# Designing a nanobody against a Dyadobacter UspA domain-containing protein

The target is a UspA domain-containing protein from Dyadobacter.

Target sequence: MRTVVIPTDFTNEGIQIAEAIVREMRDEVRLIFTHLFHVADDIQDLLFSTYREKEYELVPEEFWEECRMLREAYPEISSIKIDFFYGNKLALLKNFLEYYETDLIAYSEQYGIPKLTKSSLDALPVLKKTGYMMINADMVRVSSLADAGGYR

Starting nanobody, numbered sequentially rather than by an antibody scheme: EVQLVESGGGLVQPGRSLTLSCAASGFTIKYPEMGWYRQAPGKQRELVAAIQDEIIDYADSVKGRFTISRDNAKNSIYLQMNSLRPEDTALYYCAIDLGYSGALYGGGDPYYWGQGTQVTVSS

The two are predicted to dock like this:
Amino acid sequence: MRTVVIPTDFTNEGIQIAEAIVREMRDEVRLIFTHLFHVADDIQDLLFSTYREKEYELVPEEFWEECRMLREAYPEISSIKIDFFYGNKLALLKNFLEYYETDLIAYSEQYGIPKLTKSSLDALPVLKKTGYMMINADMVRVSSLADAGGYR
Amino acid sequence: EVQLVESGGGLVQPGRSLTLSCAASGFTIKYPEMGWYRQAPGKQRELVAAIQDEIIDYADSVKGRFTISRDNAKNSIYLQMNSLRPEDTALYYCAIDLGYSGALYGGGDPYYWGQGTQVTVSS
């Protein structure tokens, strides 16, 4: 089983990244979709459950539906979760990734991770410093979909 | 204060059905992952079913027999258990998994548990 963290703006692009990675993998996959927020340099400014509710409101109902369809289309996906990261310190981000037992981080270099709010973290530079394996889905989709033949 | 109250357990014969209910208070259940877990005597607690919005997962041992559902208006989740077997005998717990973000800001374990409701499948 492999755990894949996918930082996303909760659009179809995140689903396409997930699909590309799942088709490339030869094992059961756990998917964690997330968005990274910073706060005013201090975790003490965070309010408890109210802030998480506000962040879940940023996830369109369409994205939830697409997650359900993705799970149905790919039985090798053992679970899909949506959670959020708050902070701008590398050590905190490593704790988040360790909690989920992350094996790799999947992203698209071309698309990036667009901000959802002004509190959104510029996530790719920080993620690249974690030392976790990162896979650029742009490279995977080209090699597995277009050139494999039989895909229509 | 977050509270989870399970109900609907009991003694039933094999092949019968039960519906478990879990009412949540002090918390809105719409977004967090919620689930049913069970613990048989001498065994570890295991996941039975989980739901987060549209995403539903089942343990292999219950697929096709059990159905999880959520009613946001009643702030409740349910477990419809059909074709019950003696192996389903266990204490059934409702739980909320707030994830890492919940643990980080709640100061501890991301899971909140109910007290459990006993299901006994015996002739």

All structures and binding outcomes here are computed predictions, not measurements.

## CDR3 and the edge of CDR2

Problem 1. Do the binder substitutions p.Tyr100Leu and p.Tyr105Met together weaken or strengthen association with the target?

Solution. They are predicted to weaken it, so the starting design stays. In CDR3, Leu100 still rests on target Phe96 and Tyr99 but loses Asn95 and a backbone hydrogen bond to Asp83. Binder Met105 grazes the target, as its predecessor does, and the pose shifts. Leucine may fill this aromatic patch poorly, though the two substitutions cannot be separated.

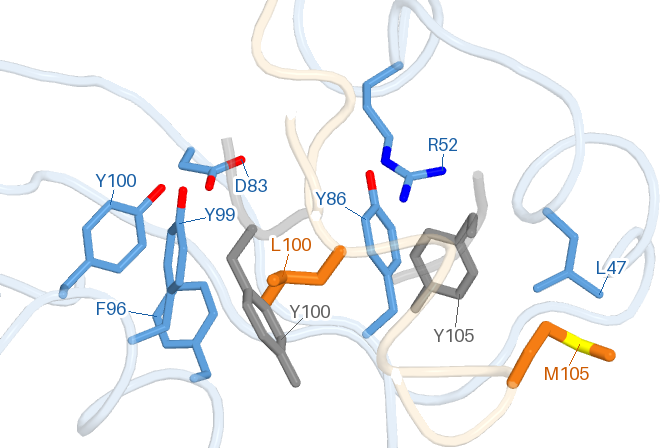
Binder p.Tyr100Leu and p.Tyr105Met near target Leu47, Asp83, Phe96 and Tyr99, with old side chains gray, new ones orange and target residues blue. Here and below, any dashes link polar atoms that lie close in one sampled model; only those that persist from model to model count as bonds in the text.

Problem 2. Would dropping p.Ile56Trp mean missing a better binder?

Solution. No, predicted binding is about the same, and it is left out. In CDR2, Ile56 only brushes target Arg71, whereas tryptophan lies against target Arg68 and makes a backbone hydrogen bond to Arg71. Added contacts need not bring a gain.

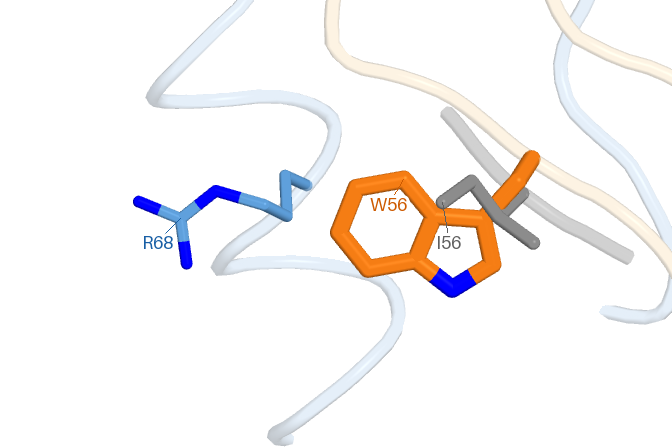
Binder p.Ile56Trp beside target Arg68.

Problem 3. What does p.Leu104Asn do to the strength of the complex?

Solution. It strengthens the modelled complex and is carried forward. This CDR3 residue gives up packing on target Ile43 and merely skims Leu47, Ser49 and Thr50. Elsewhere, binder Phe27 meets target Tyr51, binder Leu98 meets target Thr50, and binder Ser101 gains a backbone hydrogen bond to target Arg52. The benefit is probably indirect, with the loops settling differently once the leucine is gone.

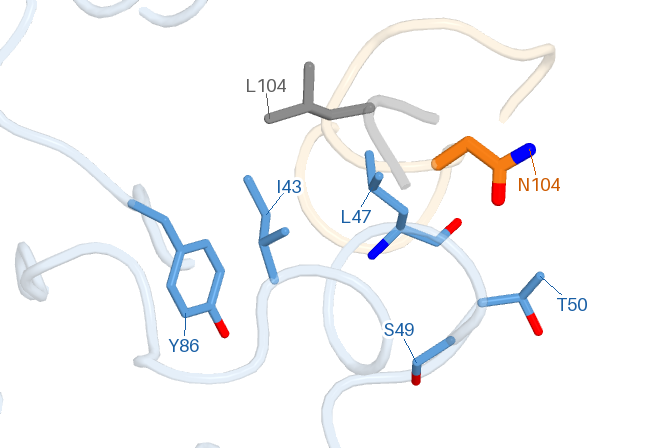
Binder p.Leu104Asn with target Ile43, Leu47, Ser49 and Thr50.

## Around target Tyr56 and Trp64

Problem 4. In which direction do p.Tyr31Val, p.Gln52Leu and p.Tyr100Phe together push binding?

Solution. Sharply downward in the prediction, so none is kept. In the best design so far, CDR1 Tyr31 lies against target Tyr51, Glu53, Tyr56 and Glu57, CDR2 Gln52 against target Trp64, and CDR3 Tyr100 against the aromatic patch. The variant cannot be placed reliably, leaving no new contacts to interpret. Shrinking the broad ring of binder Tyr31 is one possible cause.

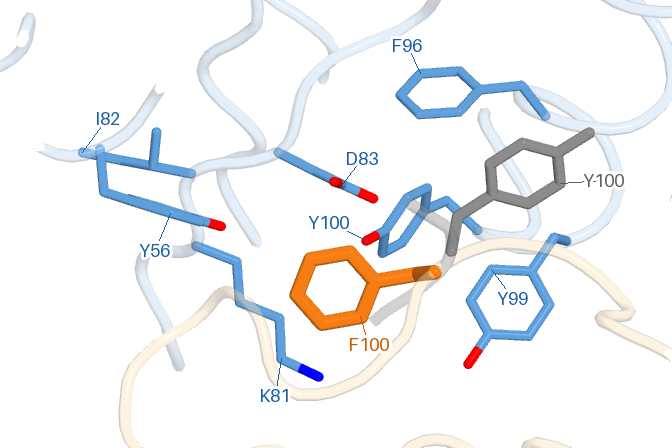
Binder p.Tyr100Phe with target Asp83, Phe96, Tyr99 and Tyr100.

Problem 5. Is binding diminished in the design with p.Asp53Tyr and p.Glu54Ile?

Solution. No, predicted binding is enhanced, and both join the best design so far. Beforehand, both CDR2 acids sit near target Glu61, and binder Glu54 also near target Glu65. Now binder Tyr53 hydrogen bonds to target Glu61 and packs against it and Trp64, while binder Ile54 keeps the packing on target Trp64, Glu65 and Arg68. Binder Tyr31 also reaches that tryptophan. Relief of charge repulsion is a likely reason.

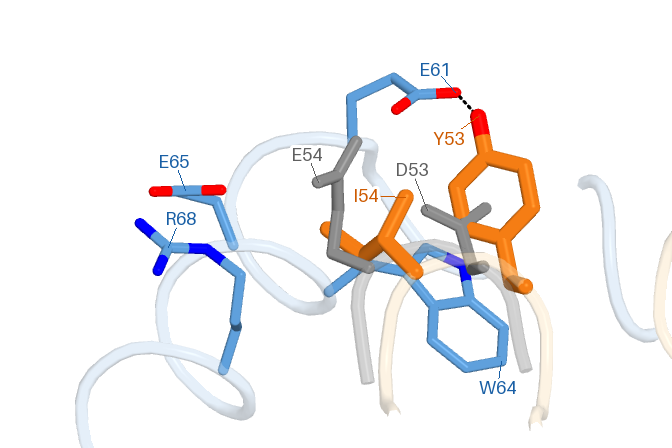
Binder p.Asp53Tyr and p.Glu54Ile with target Glu61, Trp64, Glu65 and Arg68.

## The hydrophobic patches and target Arg71

Problem 6. True or false: compared with the best design so far, p.Tyr105Arg changes binding very little.

Solution. True in the prediction, and tyrosine stays. Binder Tyr105 by now packs against target Leu46 and Tyr86 and hydrogen bonds to the latter's backbone. Arginine only grazes target Leu46, Leu47 and Phe48. The contacts do not explain why this loss costs so little.

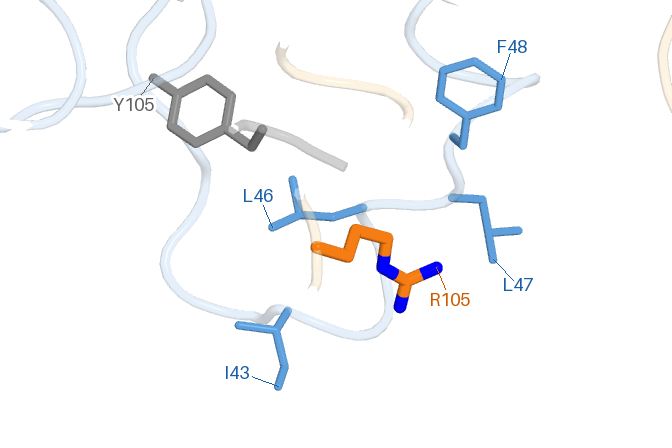
Binder p.Tyr105Arg near target Ile43, Leu46, Leu47 and Phe48, with the old binder laid onto the new pose.

Problem 7. Do p.Ile55Leu, p.Tyr100Phe and p.Ala103Val together weaken or strengthen the association?

Solution. Neither, as modelled, and they are not adopted. Binder Leu55 adds target Arg68 to its neighbours. Binder Phe100 loses contact with target Tyr100 but holds the rest of the patch, suggesting that the hydroxyl is dispensable. Binder position 103 makes no lasting contact as alanine or valine.

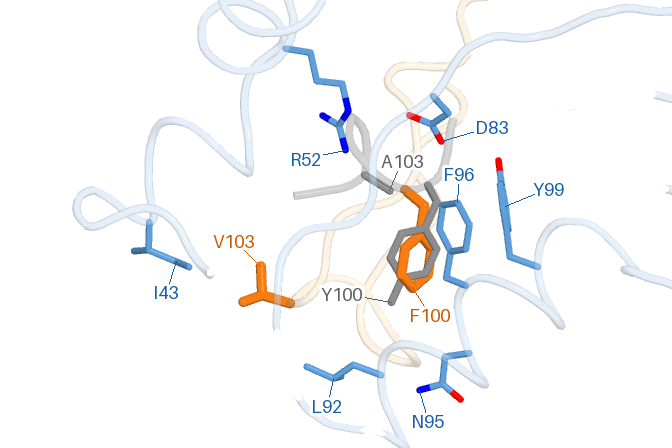
Binder p.Tyr100Phe and p.Ala103Val with target Ile43, Asp83, Phe96 and Tyr99.

Problem 8. Would leaving p.Asp57Thr off the panel mean missing a better binder?

Solution. No, it is expected to bind about equally, so aspartate remains. The salt bridge from this CDR2 position to target Arg71 becomes a hydrogen bond. A neutral polar partner apparently serves that arginine as well as a charged one.

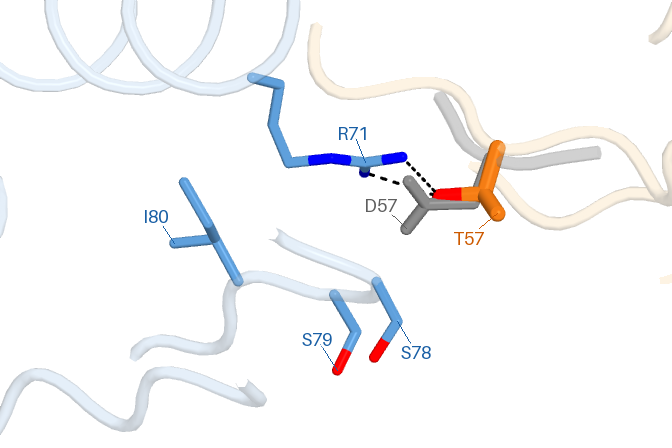
Binder p.Asp57Thr with target Arg71, Ser78, Ser79 and Ile80.

Problem 9. What does p.Ile55Leu alone do to the strength of the complex?

Solution. Nothing notable is predicted, and isoleucine stays. Both isomers nestle against target Trp64, Cys67 and Ile80. Leucine adds target Arg68, while binder Tyr31 loses target Trp64. The site seems to accept either branching pattern.

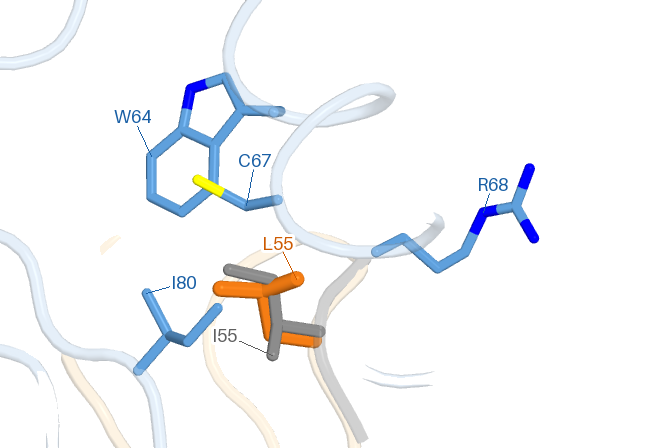
Binder p.Ile55Leu among target Trp64, Cys67, Arg68 and Ile80.

## CDR2 and the middle of CDR3

Problem 10. Which way do p.Tyr53Asp and p.Ser101Pro together push binding?

Solution. Far downward in the prediction, and both are discarded. Binder Asp53 puts a negative charge back beside target Glu61, in place of a hydrogen bond. Binder Pro101, lacking serine's hydroxyl and backbone NH, loses hydrogen bonds to target Arg52 and Asp83 and packing on Phe84. The pose shifts, and either substitution could contribute.

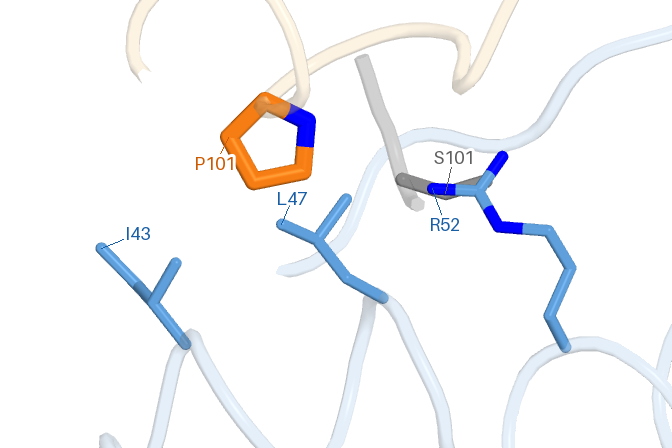
Binder p.Ser101Pro near target Ile43, Leu47 and Arg52, with the old binder laid onto the new pose.

Problem 11. Is binding diminished with p.Ile54Pro and p.Tyr100Phe?

Solution. Yes, predicted binding falls, so neither is kept. Binder Pro54 retains target Trp64 but no longer reaches Glu65 or Arg68. Binder Phe100 keeps its backbone hydrogen bonds and trades packing on target Tyr100 for Leu92. Since phenylalanine is tolerated in design 7, the short, rigid proline is the likelier cause.

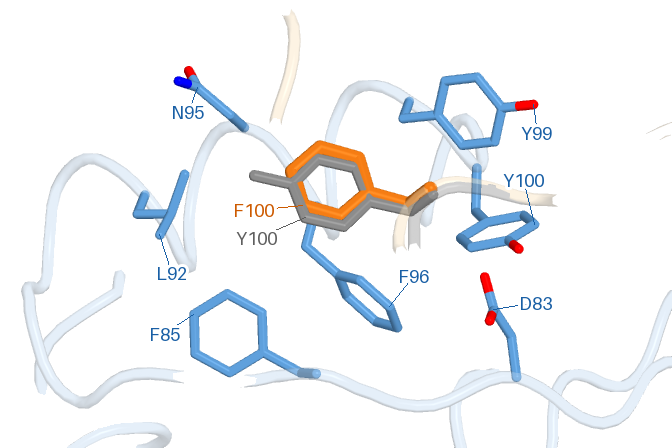
Binder p.Tyr100Phe with target Phe85, Leu92, Phe96 and Tyr99.

Problem 12. True or false: p.Thr28Asn, p.Ser101Pro and p.Gly102Ala together change binding very little.

Solution. True, as computed, and the best design so far stands. Binder position 28, in CDR1, loses its packing on target Tyr51. Binder Pro101 gives up serine's hydrogen bonds but leans on target Arg52 and Tyr86, while binder Ala102 finds no stable partner. Proline can evidently be accommodated here, which hints that binder Asp53 matters in design 10.

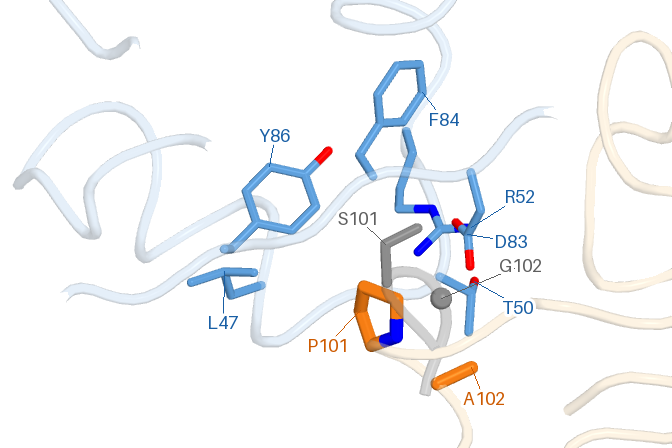
Binder p.Ser101Pro and p.Gly102Ala with target Arg52, Asp83, Phe84 and Tyr86.

## CDR3 around target Asp83 and Tyr86

Problem 13. Do p.Tyr100Phe, p.Ser101Gly and p.Gly102Ala together weaken or strengthen the association?

Solution. They are predicted to strengthen it, and all three are carried forward. Binder Phe100 packs on target Phe96, Tyr99 and Tyr100, releasing Phe85 and Asn95. Binder Gly101 leaves target Arg52 and Phe84 and makes a backbone hydrogen bond to Asp83. Binder Ala102 rests on target Tyr86, where glycine only brushes Thr50. Binder Pro32 and Leu98 also gain target Tyr51, and binder Asn104 hydrogen bonds to the backbone of target Leu92. Moving the flexible glycine may let CDR3 reseat, but no single substitution can take the credit.

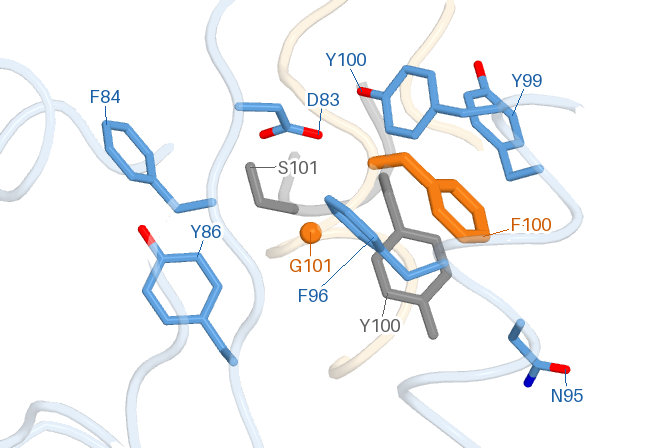
Binder p.Tyr100Phe and p.Ser101Gly with target Asp83, Tyr86, Phe96 and Tyr99.

Problem 14. Would dropping p.Phe100Lys mean missing a better binder?

Solution. No, modelled binding is about the same, and phenylalanine stays. Lysine keeps the backbone hydrogen bond to target Asp83 and the same aromatic neighbours, adding target Asn95. Its long aliphatic stem and positive tip can both suit aromatic faces, which may explain how it stands in for a ring.

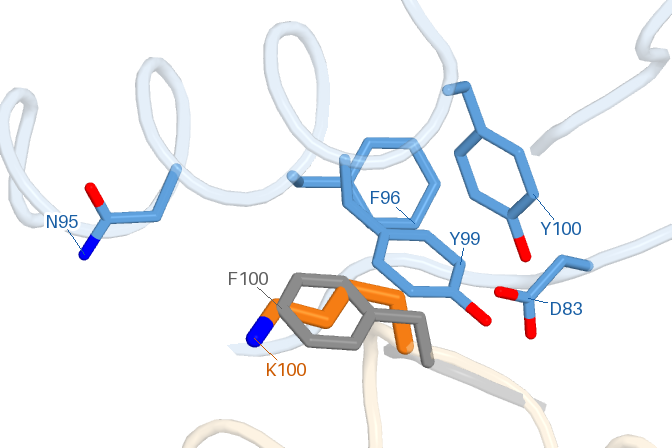
Binder p.Phe100Lys with target Asp83, Asn95, Phe96, Tyr99 and Tyr100.

Problem 15. What does p.Tyr105Thr do to the strength of the complex?

Solution. It weakens the predicted complex and is discarded. Binder Tyr105 now sits among target Val39, Ile43, Leu46, Leu47, Tyr86 and Gly87, whereas threonine reaches only Leu47 and Phe48. Binder Gly101 also loses its bond to target Asp83. Threonine is probably too small for this largely hydrophobic site. The longer arginine is tolerated in design 6, although in a different CDR3 sequence.

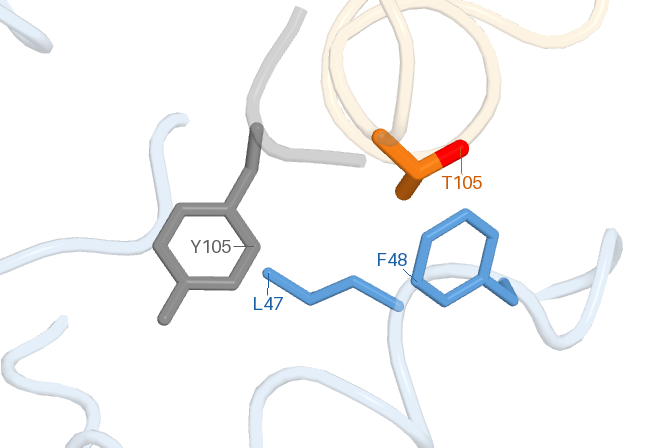
Binder p.Tyr105Thr near target Leu47 and Phe48, with the old binder laid onto the new pose.

## What this target wants from a binder

The best design overall is design 13, predicted to bind far better than the start. It carries p.Asp53Tyr, p.Glu54Ile, p.Tyr100Phe, p.Ser101Gly, p.Gly102Ala and p.Leu104Asn.

Final sequence: EVQLVESGGGLVQPGRSLTLSCAASGFTIKYPEMGWYRQAPGKQRELVAAIQYIIIDYADSVKGRFTISRDNAKNSIYLQMNSLRPEDTALYYCAIDLGFGAANYGGGDPYYWGQGTQVTVSS

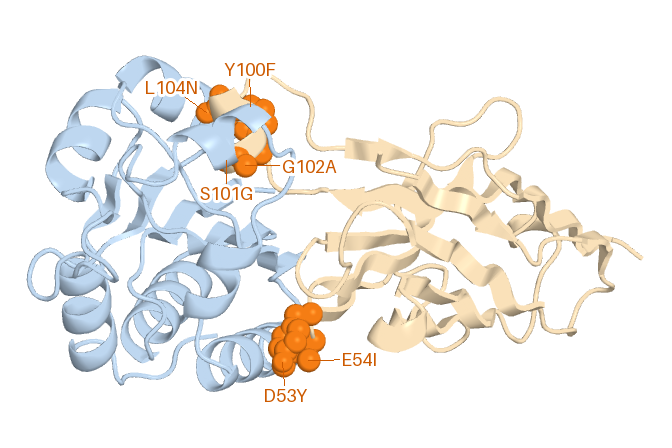
The whole final complex, with the target pale blue, the binder pale orange and side chains that differ from the start as orange spheres.

In CDR2, the predictions favor uncharged, fairly bulky side chains around target Trp64: binder Tyr53, Ile54, and isoleucine or leucine at 55. Aspartate or threonine at binder 57 suits target Arg71. Binder Tyr31 and Gln52 also contact target Trp64, and binder Glu33 and Asp97 form salt bridges with target Lys81, though none of these four is tested alone.

In CDR3, they favor a ring or a long lysine at 100 against target Phe96 and Tyr99, with a backbone hydrogen bond to target Asp83. They also favor binder Gly101 and Ala102 alongside Phe100, asparagine over leucine at 104, and a large side chain such as tyrosine at 105.

The predictions argue against threonine at binder 105. Less certainly, because the evidence comes from combined substitutions, they argue against acids facing target Glu61 and Glu65 and, in the binder, against proline at 54, leucine at 100, and replacing Tyr31 and Gln52 with valine and leucine.